# Fitting a minibinder to a Bacillales integrase

An arginine stands out from a helix near the end of our target, an integrase from Bacillales. It offers a positive charge at its tip and a long stem for other side chains to lean on. A second arginine sits next door, and hydrophobic residues follow along the helix. The binder, a 90-residue miniprotein, faces the target mainly with its second and third helices.

The target, possibly a single domain of the protein: MGQETITLTTTELKKVLVIEKLVAKSLTSEDAATALGLSKRQVLRLKARYIKEGAKGIVHKNRGRKPSHTIPESIREQVVSLYEQKYYGSNNSHLSELLEEHEQLDLSVSSVRRILVVRFLNSVT

The starting binder: SNELEELEAELKEEGYSPEEIKVKKLALLESQHAAEYNSMMRALRAFVANMRASGSSPQDPANKAQLELFRSQFSNMFDYFLRQREEVLQ

Predicted starting complex, target first:
């Protein structure tokens, strides 16, 4: 396989490997979603893009994807604003899906939980 | 032993592949994370509601200390589940 122009982060490599198994029907979309920390809809969208474009189609142009240590403050503020203005009342799994689908924010459910509870605590203090 | 160990033993007996077992263990972890998050969130909301109903300030030293304890508890939960997830994936 010619990977001449793409260097993948650990997260991007995991995404490619899981989506390859989904395309090969070695995993269900539900199991792939759980393995990647994404919604089922996000996974199906990645599957479609992988089929069309290969690994290139599922690597973000913006390398600001949720790293394991910290999500940038600007992204956290964007998520809070969208939740408060557009998606209030959504559970965290559904919010993760809505952010990816409509806002091009590729965040795990755990990241969404962390962002919102920190916002809540900050608003109280 | 914990639920992940019990699940893994059951799945091995049923003949699931190592990769299928890994994916199902991750699903169990997510369920546990969601349950613990929701439980802690209910406790936090109840504390805040009681604080507001009593008219006490979040700046009162006792309230401030309790809110910082909540911050630490959530941070520990997120770190715990991140480490558990990484362990399953290795």
């Amino acid at each position: 396989m010619g990977q001449e122009t793409i260097t993948l982060t650990t997260t991007e490599l995991k995404k490619v490997l899981v989506i390859e198994k989904l395309v090969a029907k070695s995993l269900t979309s539900e199991d792939a979603a759980t393995a990647l920390g994404l919604s089922k809809r996000q996974v199906l969208r990645l599957k479609a893009r992988y089929i069309k474009e290969g690994a290139k189609g599922i690597v973000h142009k913006n390398r600001g994807r949720k790293p394991s240590h910290t999500i940038p403050e600007s992204i956290r503020e964007q998520v809070v604003s969208l939740y408060e203005q557009k998606y209030y009342g959504s559970n965290n799994s559904h919010l993760s899906e809505l952010l990816e689908e409509h806002e091009q924010l590729d965040l795990s459910v755990s990241s969404v939980r962390r962002i919102l509870v920190v916002r809540f605590l900050n608003s109280v203090t | 032993s914990n639920e992940l160990e019990e699940l893994e033993a059951e799945l091995k007996e049923e003949g699931y592949s190592p990769e299928e077992i890994k994916v199902k263990k991750l699903a169990l972890l997510e369920s546990q994370h969601a349950a613990e998050y929701n439980s802690m969130m209910r406790a936090l909301r109840a504390f805040v509601a009681n604080m507001r109903a009593s008219g006490s300030s979040p700046q009162d030293p006792a309230n401030k200390a309790q809110l910082e304890l909540f911050r630490s508890q959530f941070s520990n939960m997120f770190d715990y589940f991140l480490r558990q997830r990484e362990e399953v994936l290795q």

None of these binders was made or assayed; structures and outcomes alike are computed. Each mutant is built on, and compared with, the best design so far, called the reference. Mutations are always in the binder.

## 1. Glu30Thr/Asp79Ala

Glu30, on the second helix, forms a salt bridge with the target's Arg113, and Asp79, on the third, does the same with Arg114. Replacing them is predicted to be severely damaging. The mutant cannot be placed on the target with confidence, so its contacts are unknown. Losing the charges that complement the arginines is a plausible cause, though neither mutation is tried alone.

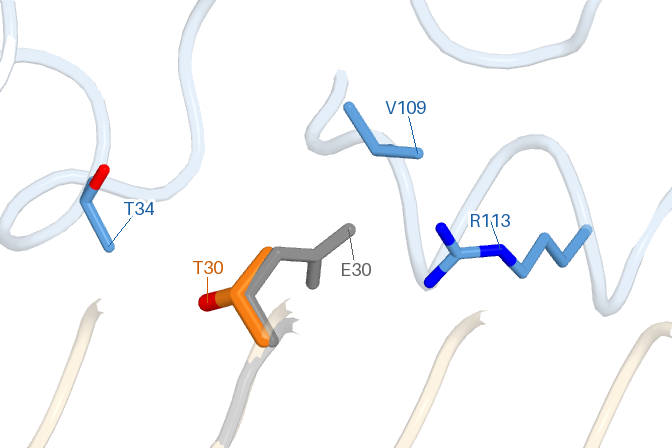
Glu30Thr overlaid on the earlier pose near target Thr34, Val109 and Arg113, with the old side chain gray, the new one orange and the target's residues blue. In every panel, a dashed line is a polar contact in that particular model; some don't hold up in repeat predictions, and the text doesn't count them.

## 2. Arg45Tyr/Arg85Gln

Arg45 only grazes the target's Phe120, while Arg85 sits near another positive charge, target Lys14. The mutant comes out ahead in the prediction and becomes the reference. Tyr45 rests on Phe120, Gln85 hydrogen-bonds to Lys14, and the start of the second helix gains contact with target Leu17. Aromatic packing and relief of charge repulsion could each contribute.

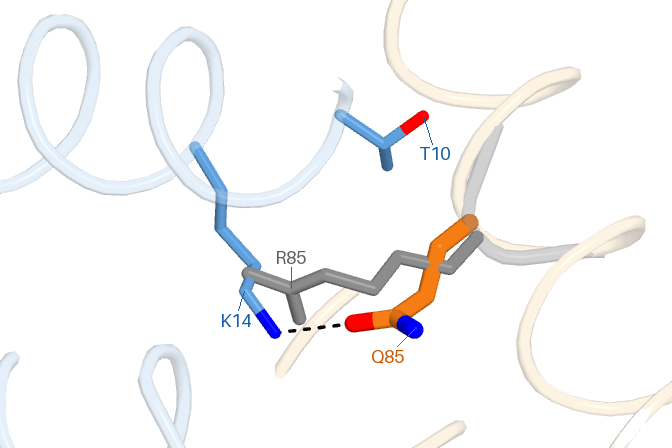
Arg85Gln beside target Thr10 and Lys14, with the old binder overlaid on the new pose.

## 3. Tyr37Trp/Leu82Asn

Tyr37 hydrogen-bonds to the target's Asn92 and leans on Arg113; Leu82 lies against target His69. Computed binding goes down sharply. Trp37 reaches target Leu116 and Val117 but gives up the Asn92 bond, and Asn82 leaves His69. Binder His33 loses its hydrogen bond to target Ser110, and Asp79 its salt bridge. The larger ring may unsettle this region, though Asn82 could share the blame.

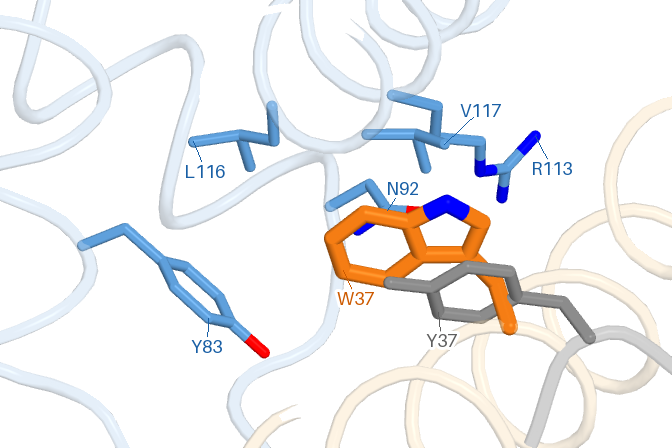
Tyr37Trp among target Asn92, Arg113, Leu116 and Val117.

## 4. Ala27Ile

Ala27, on the second helix, touches the target's Thr34 and Ala35. This mutation is predicted to be advantageous and is carried forward. Ile27 keeps that packing and extends to target Asp31, although binder Glu30 loses touch with target Gly37. The larger branched side chain probably covers surface that a methyl group cannot reach.

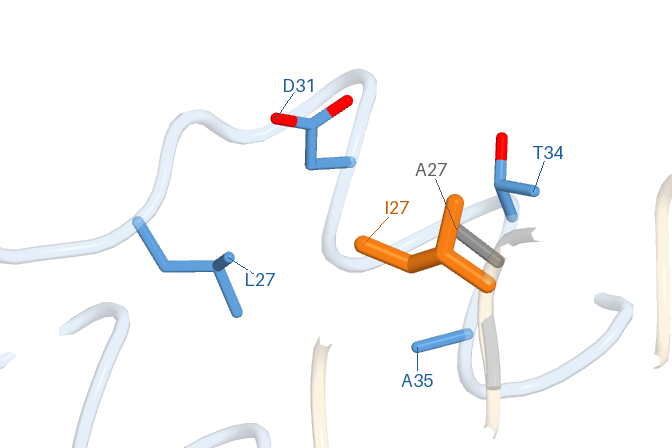
Ala27Ile against target Leu27, Asp31, Thr34 and Ala35.

## 5. Phe81Tyr/Leu89Phe

Along the third helix, Phe81 rests on the target's Ser110, and Leu89 on its Thr10 and Lys14. The pair is expected to hurt. Phe89 spreads onto target Leu13 and Leu17, and binder Glu19 gains a salt bridge to target Lys21, but Tyr81 has no lasting contact. The loss at Ser110 may outweigh the additions.

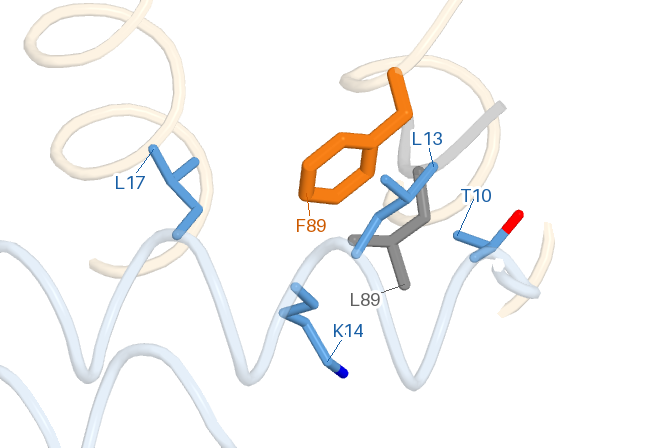
Leu89Phe with target Thr10, Leu13, Lys14 and Leu17.

## 6. Ser17Met/Lys22Met/Arg71Glu/Glu86Asp

Ser17, in a loop, brushes the target's Lys21, and Lys22 lies on its Leu17. Arg71 packs against target Leu121 and hydrogen-bonds to Asn122 and Thr125, while Glu86 touches target Thr10 and bonds to His69.

The mutant falls far behind in the prediction. Met22 keeps Leu17 and Met17 finds no stable partner. Glu71 holds Leu121 without the hydrogen bonds, and the shorter Asp86 lets go of His69. Those lost polar contacts are reasonable suspects.

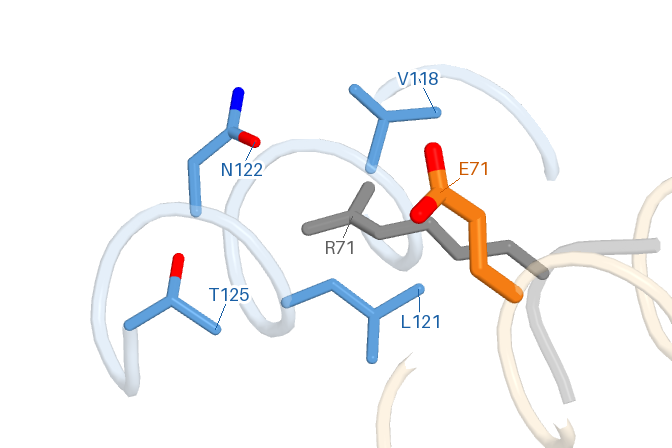
Arg71Glu near target Leu121, Asn122 and Thr125.

## 7. Glu19Asp/Glu86Lys

Glu19 lies across the target's Leu17 and Lys21, and Glu86 has its hydrogen bond to target His69. Computed binding drops. Asp19 retains only Leu17 and Lys86 only Thr10, and binder Asp79 loses its salt bridge. Reversing the charge at 86 may be costly on this basic surface, but its effect cannot be separated from that of Asp19.

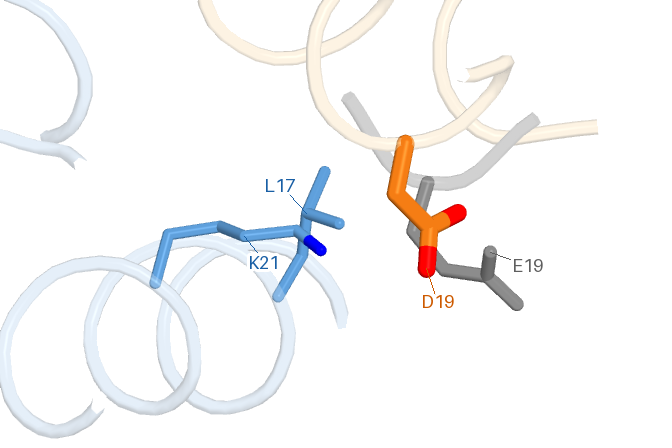
Glu19Asp beside target Leu17 and Lys21.

## 8. Leu26Glu/Ile27Val/Leu67Met/Leu82Asp

Leu26 packs against the target's Lys14 and Ala35, next to Ile27 on the patch around target Thr34. Leu67 covers target Val124 and Thr125, and Leu82 skims target His69 and Arg114.

The set is predicted to be very damaging. Met67 shifts toward Leu121 and Asp82 pairs with Arg114, but Glu26 and Val27 both disengage. A new salt bridge apparently cannot make up for lost hydrophobic packing on the second helix.

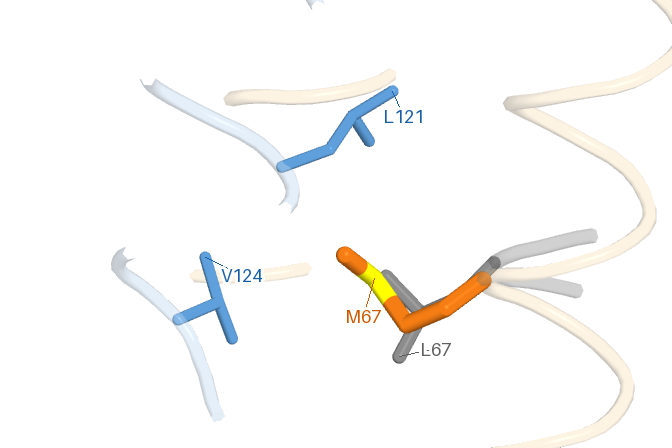
Leu67Met near target Leu121 and Val124, with the old binder overlaid on the new pose.

## 9. Glu20Lys/Arg71Ala

Glu20 hardly reaches the target's Lys21, whereas Arg71 engages target Leu121, Asn122 and Thr125. This mutant comes out behind in the prediction. Lys20 finds a hydrogen bond to the backbone of target Ser26, but Ala71 merely grazes Leu121. Removing arginine's long stem and hydrogen-bonding tip is the likelier cost.

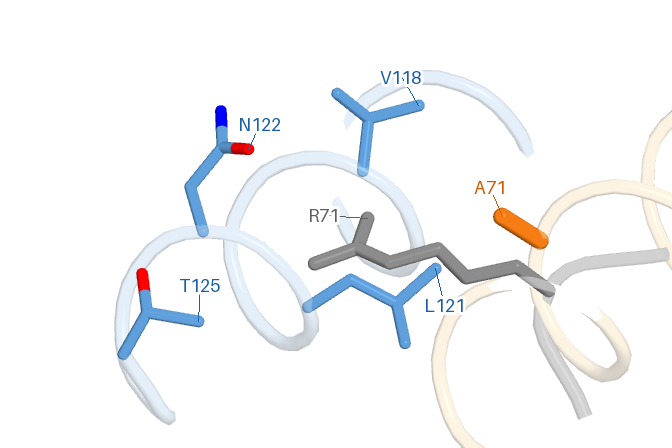
Arg71Ala with target Leu121, Asn122 and Thr125.

## 10. Glu30Asp/Phe81Val

In the current reference, Glu30 leans on the target's Thr34 and Phe81 on its Ser110. Shortening both is expected to hurt badly. Asp30 scarcely meets Thr34, Val81 makes no consistent contact, and binder Gln85 loses its bond to target Lys14. Aspartate preserves the charge, so reach seems to matter at one or both positions.

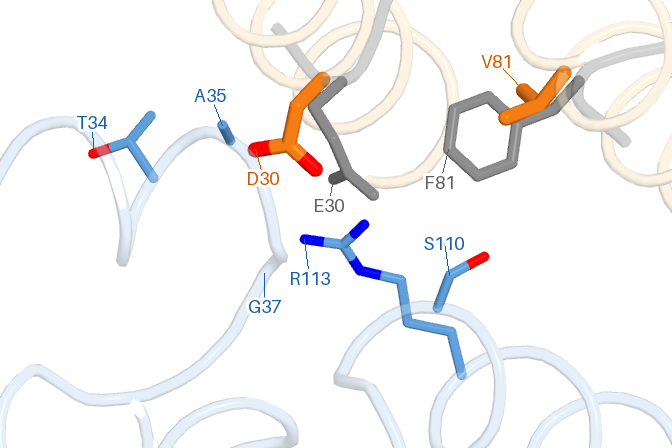
Glu30Asp and Phe81Val near target Thr34, Ser110 and Arg113.

## 11. Glu19Asp/Glu20Met/Asn50Arg/Gln66Met

Glu19 touches the target's Leu17 and Lys21, with Glu20 at the fringe of that lysine. Asn50 and Gln66 have no regular partner on the target.

Computed binding goes up, and all four mutations enter the reference. Asp19 keeps glutamate's contacts, Met20 settles against Lys21, and Arg50 and Met66 stay clear of the target. Methionine lying along the lysine's hydrocarbon stem is the most visible explanation, though it is not isolated. Asp19 also appeared in mutant 7, so it guarantees no gain.

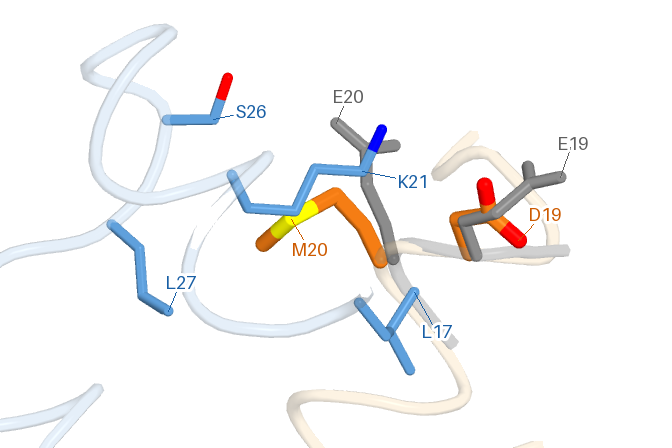
Glu19Asp and Glu20Met by target Leu17, Lys21, Ser26 and Leu27.

## 12. Asp19Arg/Met41Tyr/Phe74Tyr/Phe78Gln

Asp19 sits on the target's Leu17 and Lys21. Met41, Phe74 and Phe78 converge on target Val117, with Phe78 also covering Arg113 and Arg114.

The prediction puts this mutant far behind. Arg19 forms a salt bridge with the target's Glu20, and Tyr41 touches Arg113 and Val117. However, Tyr74 moves to Arg114, Gln78 makes only glancing contacts, and binder Glu30 trades Arg113 for target Lys14. The added polar groups probably disrupt the hydrophobic cluster around Val117.

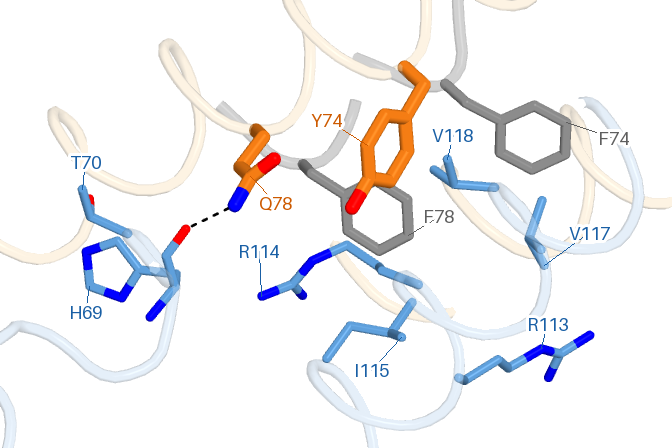
Phe78Gln and Phe74Tyr around target His69, Arg113, Arg114 and Val117.

## 13. Ala34Met/Leu67Ala

The binder's Ala34 lies just at the edge of target Arg113, and Leu67 packs against target Val124. The combination is predicted to be strongly damaging. Met34 presses on Arg113, while binder Glu30 loses its salt bridge there and His33 its bond to target Ser110. Ala67 touches Thr125 in place of Val124. Crowding at the arginine, uncovering the valine, or both could be responsible.

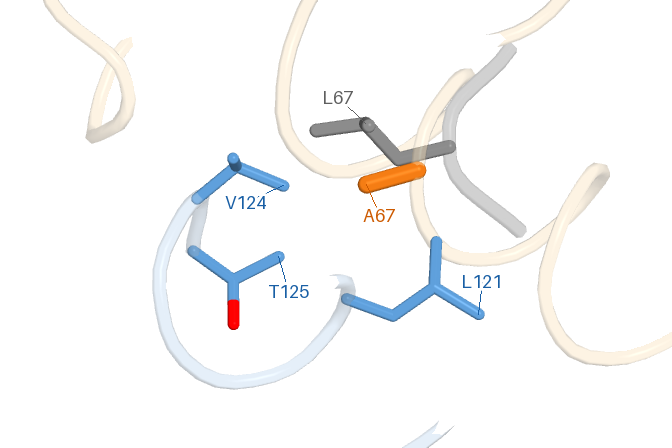
Leu67Ala beside target Leu121, Val124 and Thr125.

## 14. Met20Leu/His33Asn

Met20 lies along the target's Lys21, and His33 hydrogen-bonds to its Ser110. Computed binding declines. Leu20 moves to target Ser26, and Asn33 only brushes Ser110 and Arg113. Asparagine can form hydrogen bonds but may lack the reach for this one, and leucine's departure from Lys21 could add to the cost.

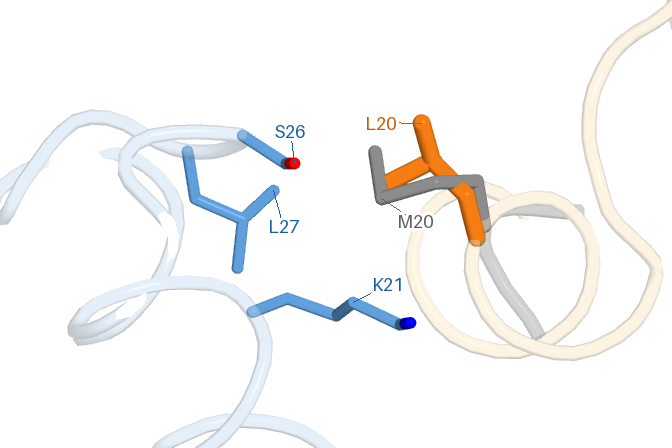
Met20Leu near target Lys21, Ser26 and Leu27.

## 15. Pro58Asp/Phe70Met

Pro58, in the loop before the third helix, touches the target's Val124, and Phe70 has a marginal contact with its Leu121. The change is expected to hurt. Asp58 touches Val124 and Thr125, while Met70 drifts off the target. Farther away, binder His33, Asp79 and Phe81 lose contacts. The local changes do not clearly explain the result.

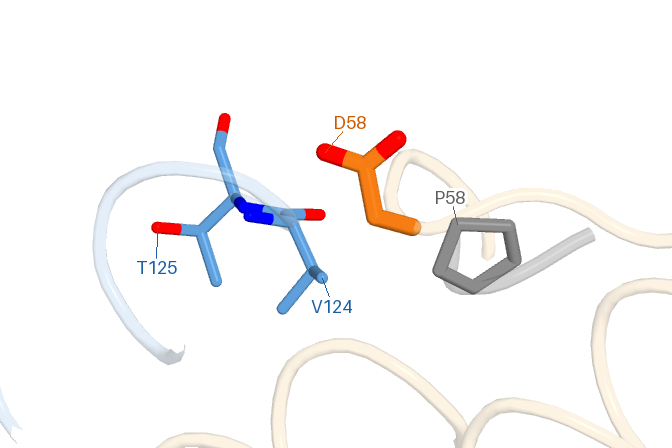
Pro58Asp with target Val124 and Thr125.

## 16. Leu82Glu

Leu82, on the third helix, rests against the target's His69. Glutamate here is predicted to be damaging. It leaves His69 for a salt bridge with target Arg114, and binder Gln85 loses its bond to target Lys14. Binder Asp79 already pairs with Arg114, so another acid may add less than leucine's packing did. That fits the earlier mutants carrying Asn82 and Asp82.

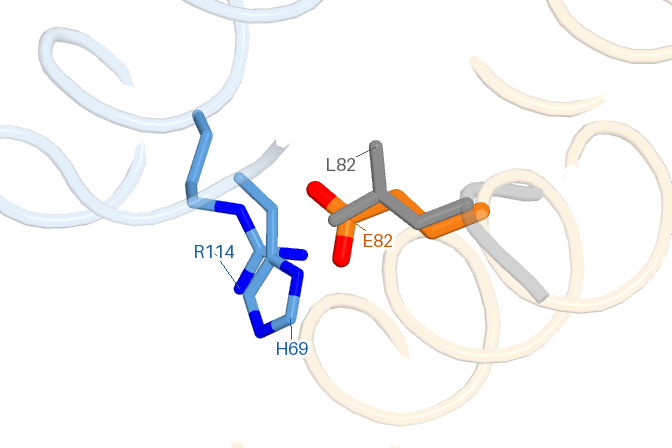
Leu82Glu with target His69 and Arg114.

## 17. Met51Phe/Leu67Ile/Arg71Lys/Gln85His

Met51 skims the target's Val124, which Leu67 covers. Arg71 engages target Leu121 and Asn122, and Gln85 bonds to target Lys14.

Computed binding goes down steeply. Yet Phe51 packs on Val124, Ile67 adds Leu121 and Thr125, and Lys71 keeps arginine's partners. His85 touches Lys14 without the hydrogen bond. That is the only evident loss, and the contacts do not account for so large a drop.

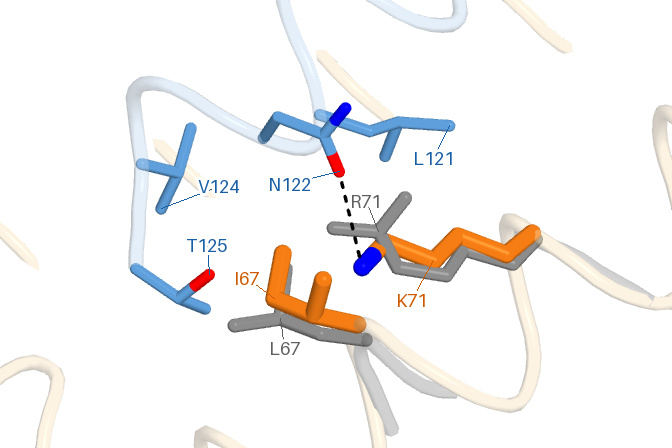
Leu67Ile and Arg71Lys along target Leu121, Asn122, Val124 and Thr125.

## 18. Arg71Glu/Phe78Trp

Arg71 hydrogen-bonds to the target's Asn122, while Phe78 spans its Arg113, Arg114 and Val117. The mutant trails the reference in the prediction. Glu71 keeps only its packing on Leu121. Trp78 retains Arg114 but swings toward target Ser110 and Ser111, and binder His33, Tyr37 and Asp79 lose polar contacts. The bulkier ring may fit poorly, although Glu71 could also contribute.

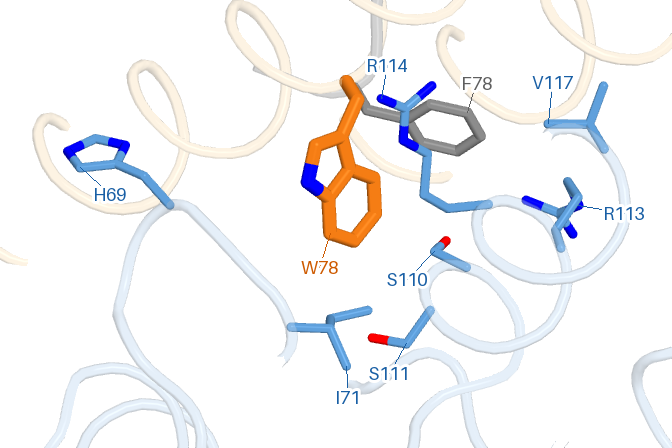
Phe78Trp among target Ser110, Ser111, Arg113, Arg114 and Val117.

## 19. Phe78Met

Here Phe78 changes alone, from its seat on the target's Arg113, Arg114 and Val117. Methionine is expected to hurt greatly. Met78 touches only Arg114, and binder His33, Tyr37 and Asp79 again lose their usual polar partners, with Tyr37 turning to the backbone of Arg113. Hydrophobicity alone seems insufficient. Together with the glutamine and tryptophan mutants, this suggests that a flat ring of phenylalanine's size holds the surrounding contacts in register.

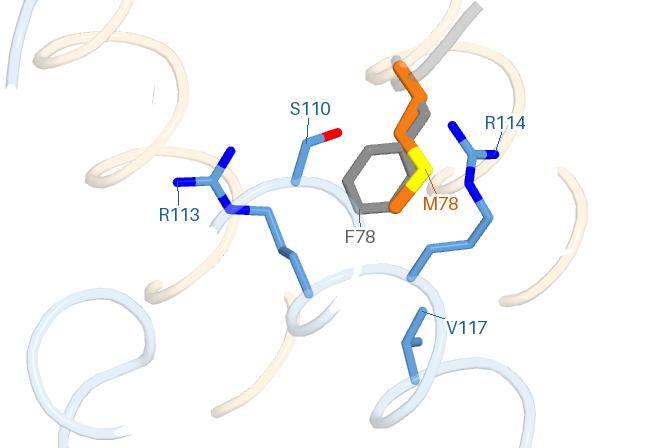
Phe78Met near target Ser110, Arg113, Arg114 and Val117.

## What the target wants

The best design overall is mutant 11, which carries Glu19Asp/Glu20Met/Ala27Ile/Arg45Tyr/Asn50Arg/Gln66Met/Arg85Gln. It comes out far ahead of the start in the prediction, with a confidently modelled interface.

The final binder: SNELEELEAELKEEGYSPDMIKVKKLILLESQHAAEYNSMMRALYAFVARMRASGSSPQDPANKAMLELFRSQFSNMFDYFLRQQEEVLQ

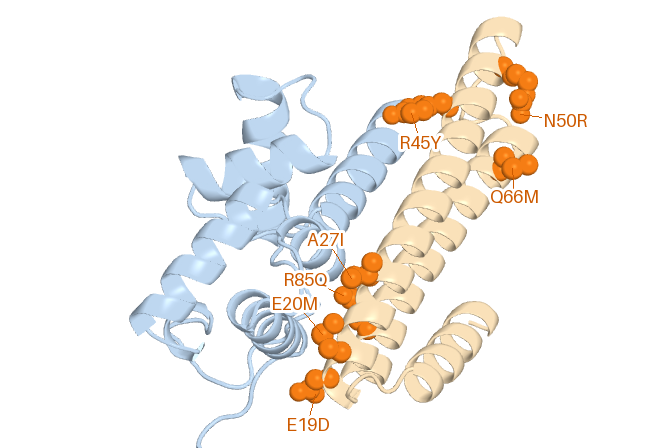
The final complex, with the target pale blue, the binder pale orange and the side chains that differ from the start as orange spheres.

At the center, the predictions favor Phe78 across the target's Arg113, Arg114 and Val117, with Met41 and Phe74 also against the valine. Around them belong the binder's acids, Glu30 for Arg113 and Asp79 for Arg114. Binder His33 and Phe81 meet target Ser110, and Tyr37 bonds to target Asn92.

The target's Phe120, Leu121 and Val124 suit a nonpolar cover from binder Leu44, Tyr45, Val48, Pro58 and Leu67, with Arg71 reaching past to target Asn122. At the other end, the predictions favor Leu26 and Ile27 on the patch around target Ala35, Met20 along target Lys21, and neutral Gln85 beside target Lys14. Target His69 takes packing from Leu82 and a hydrogen bond from Glu86. The clearest evidence is for Ile27, Phe78 and Leu82, where single mutations were tried; the rest relies on combined mutations or modelled contacts.

The predictions disfavor replacing Phe78, shortening side chains that already reach their partners, and adding bulk beside target Arg113. They also argue against trading hydrophobic packing for an extra salt bridge, however inviting the target's positive charges look.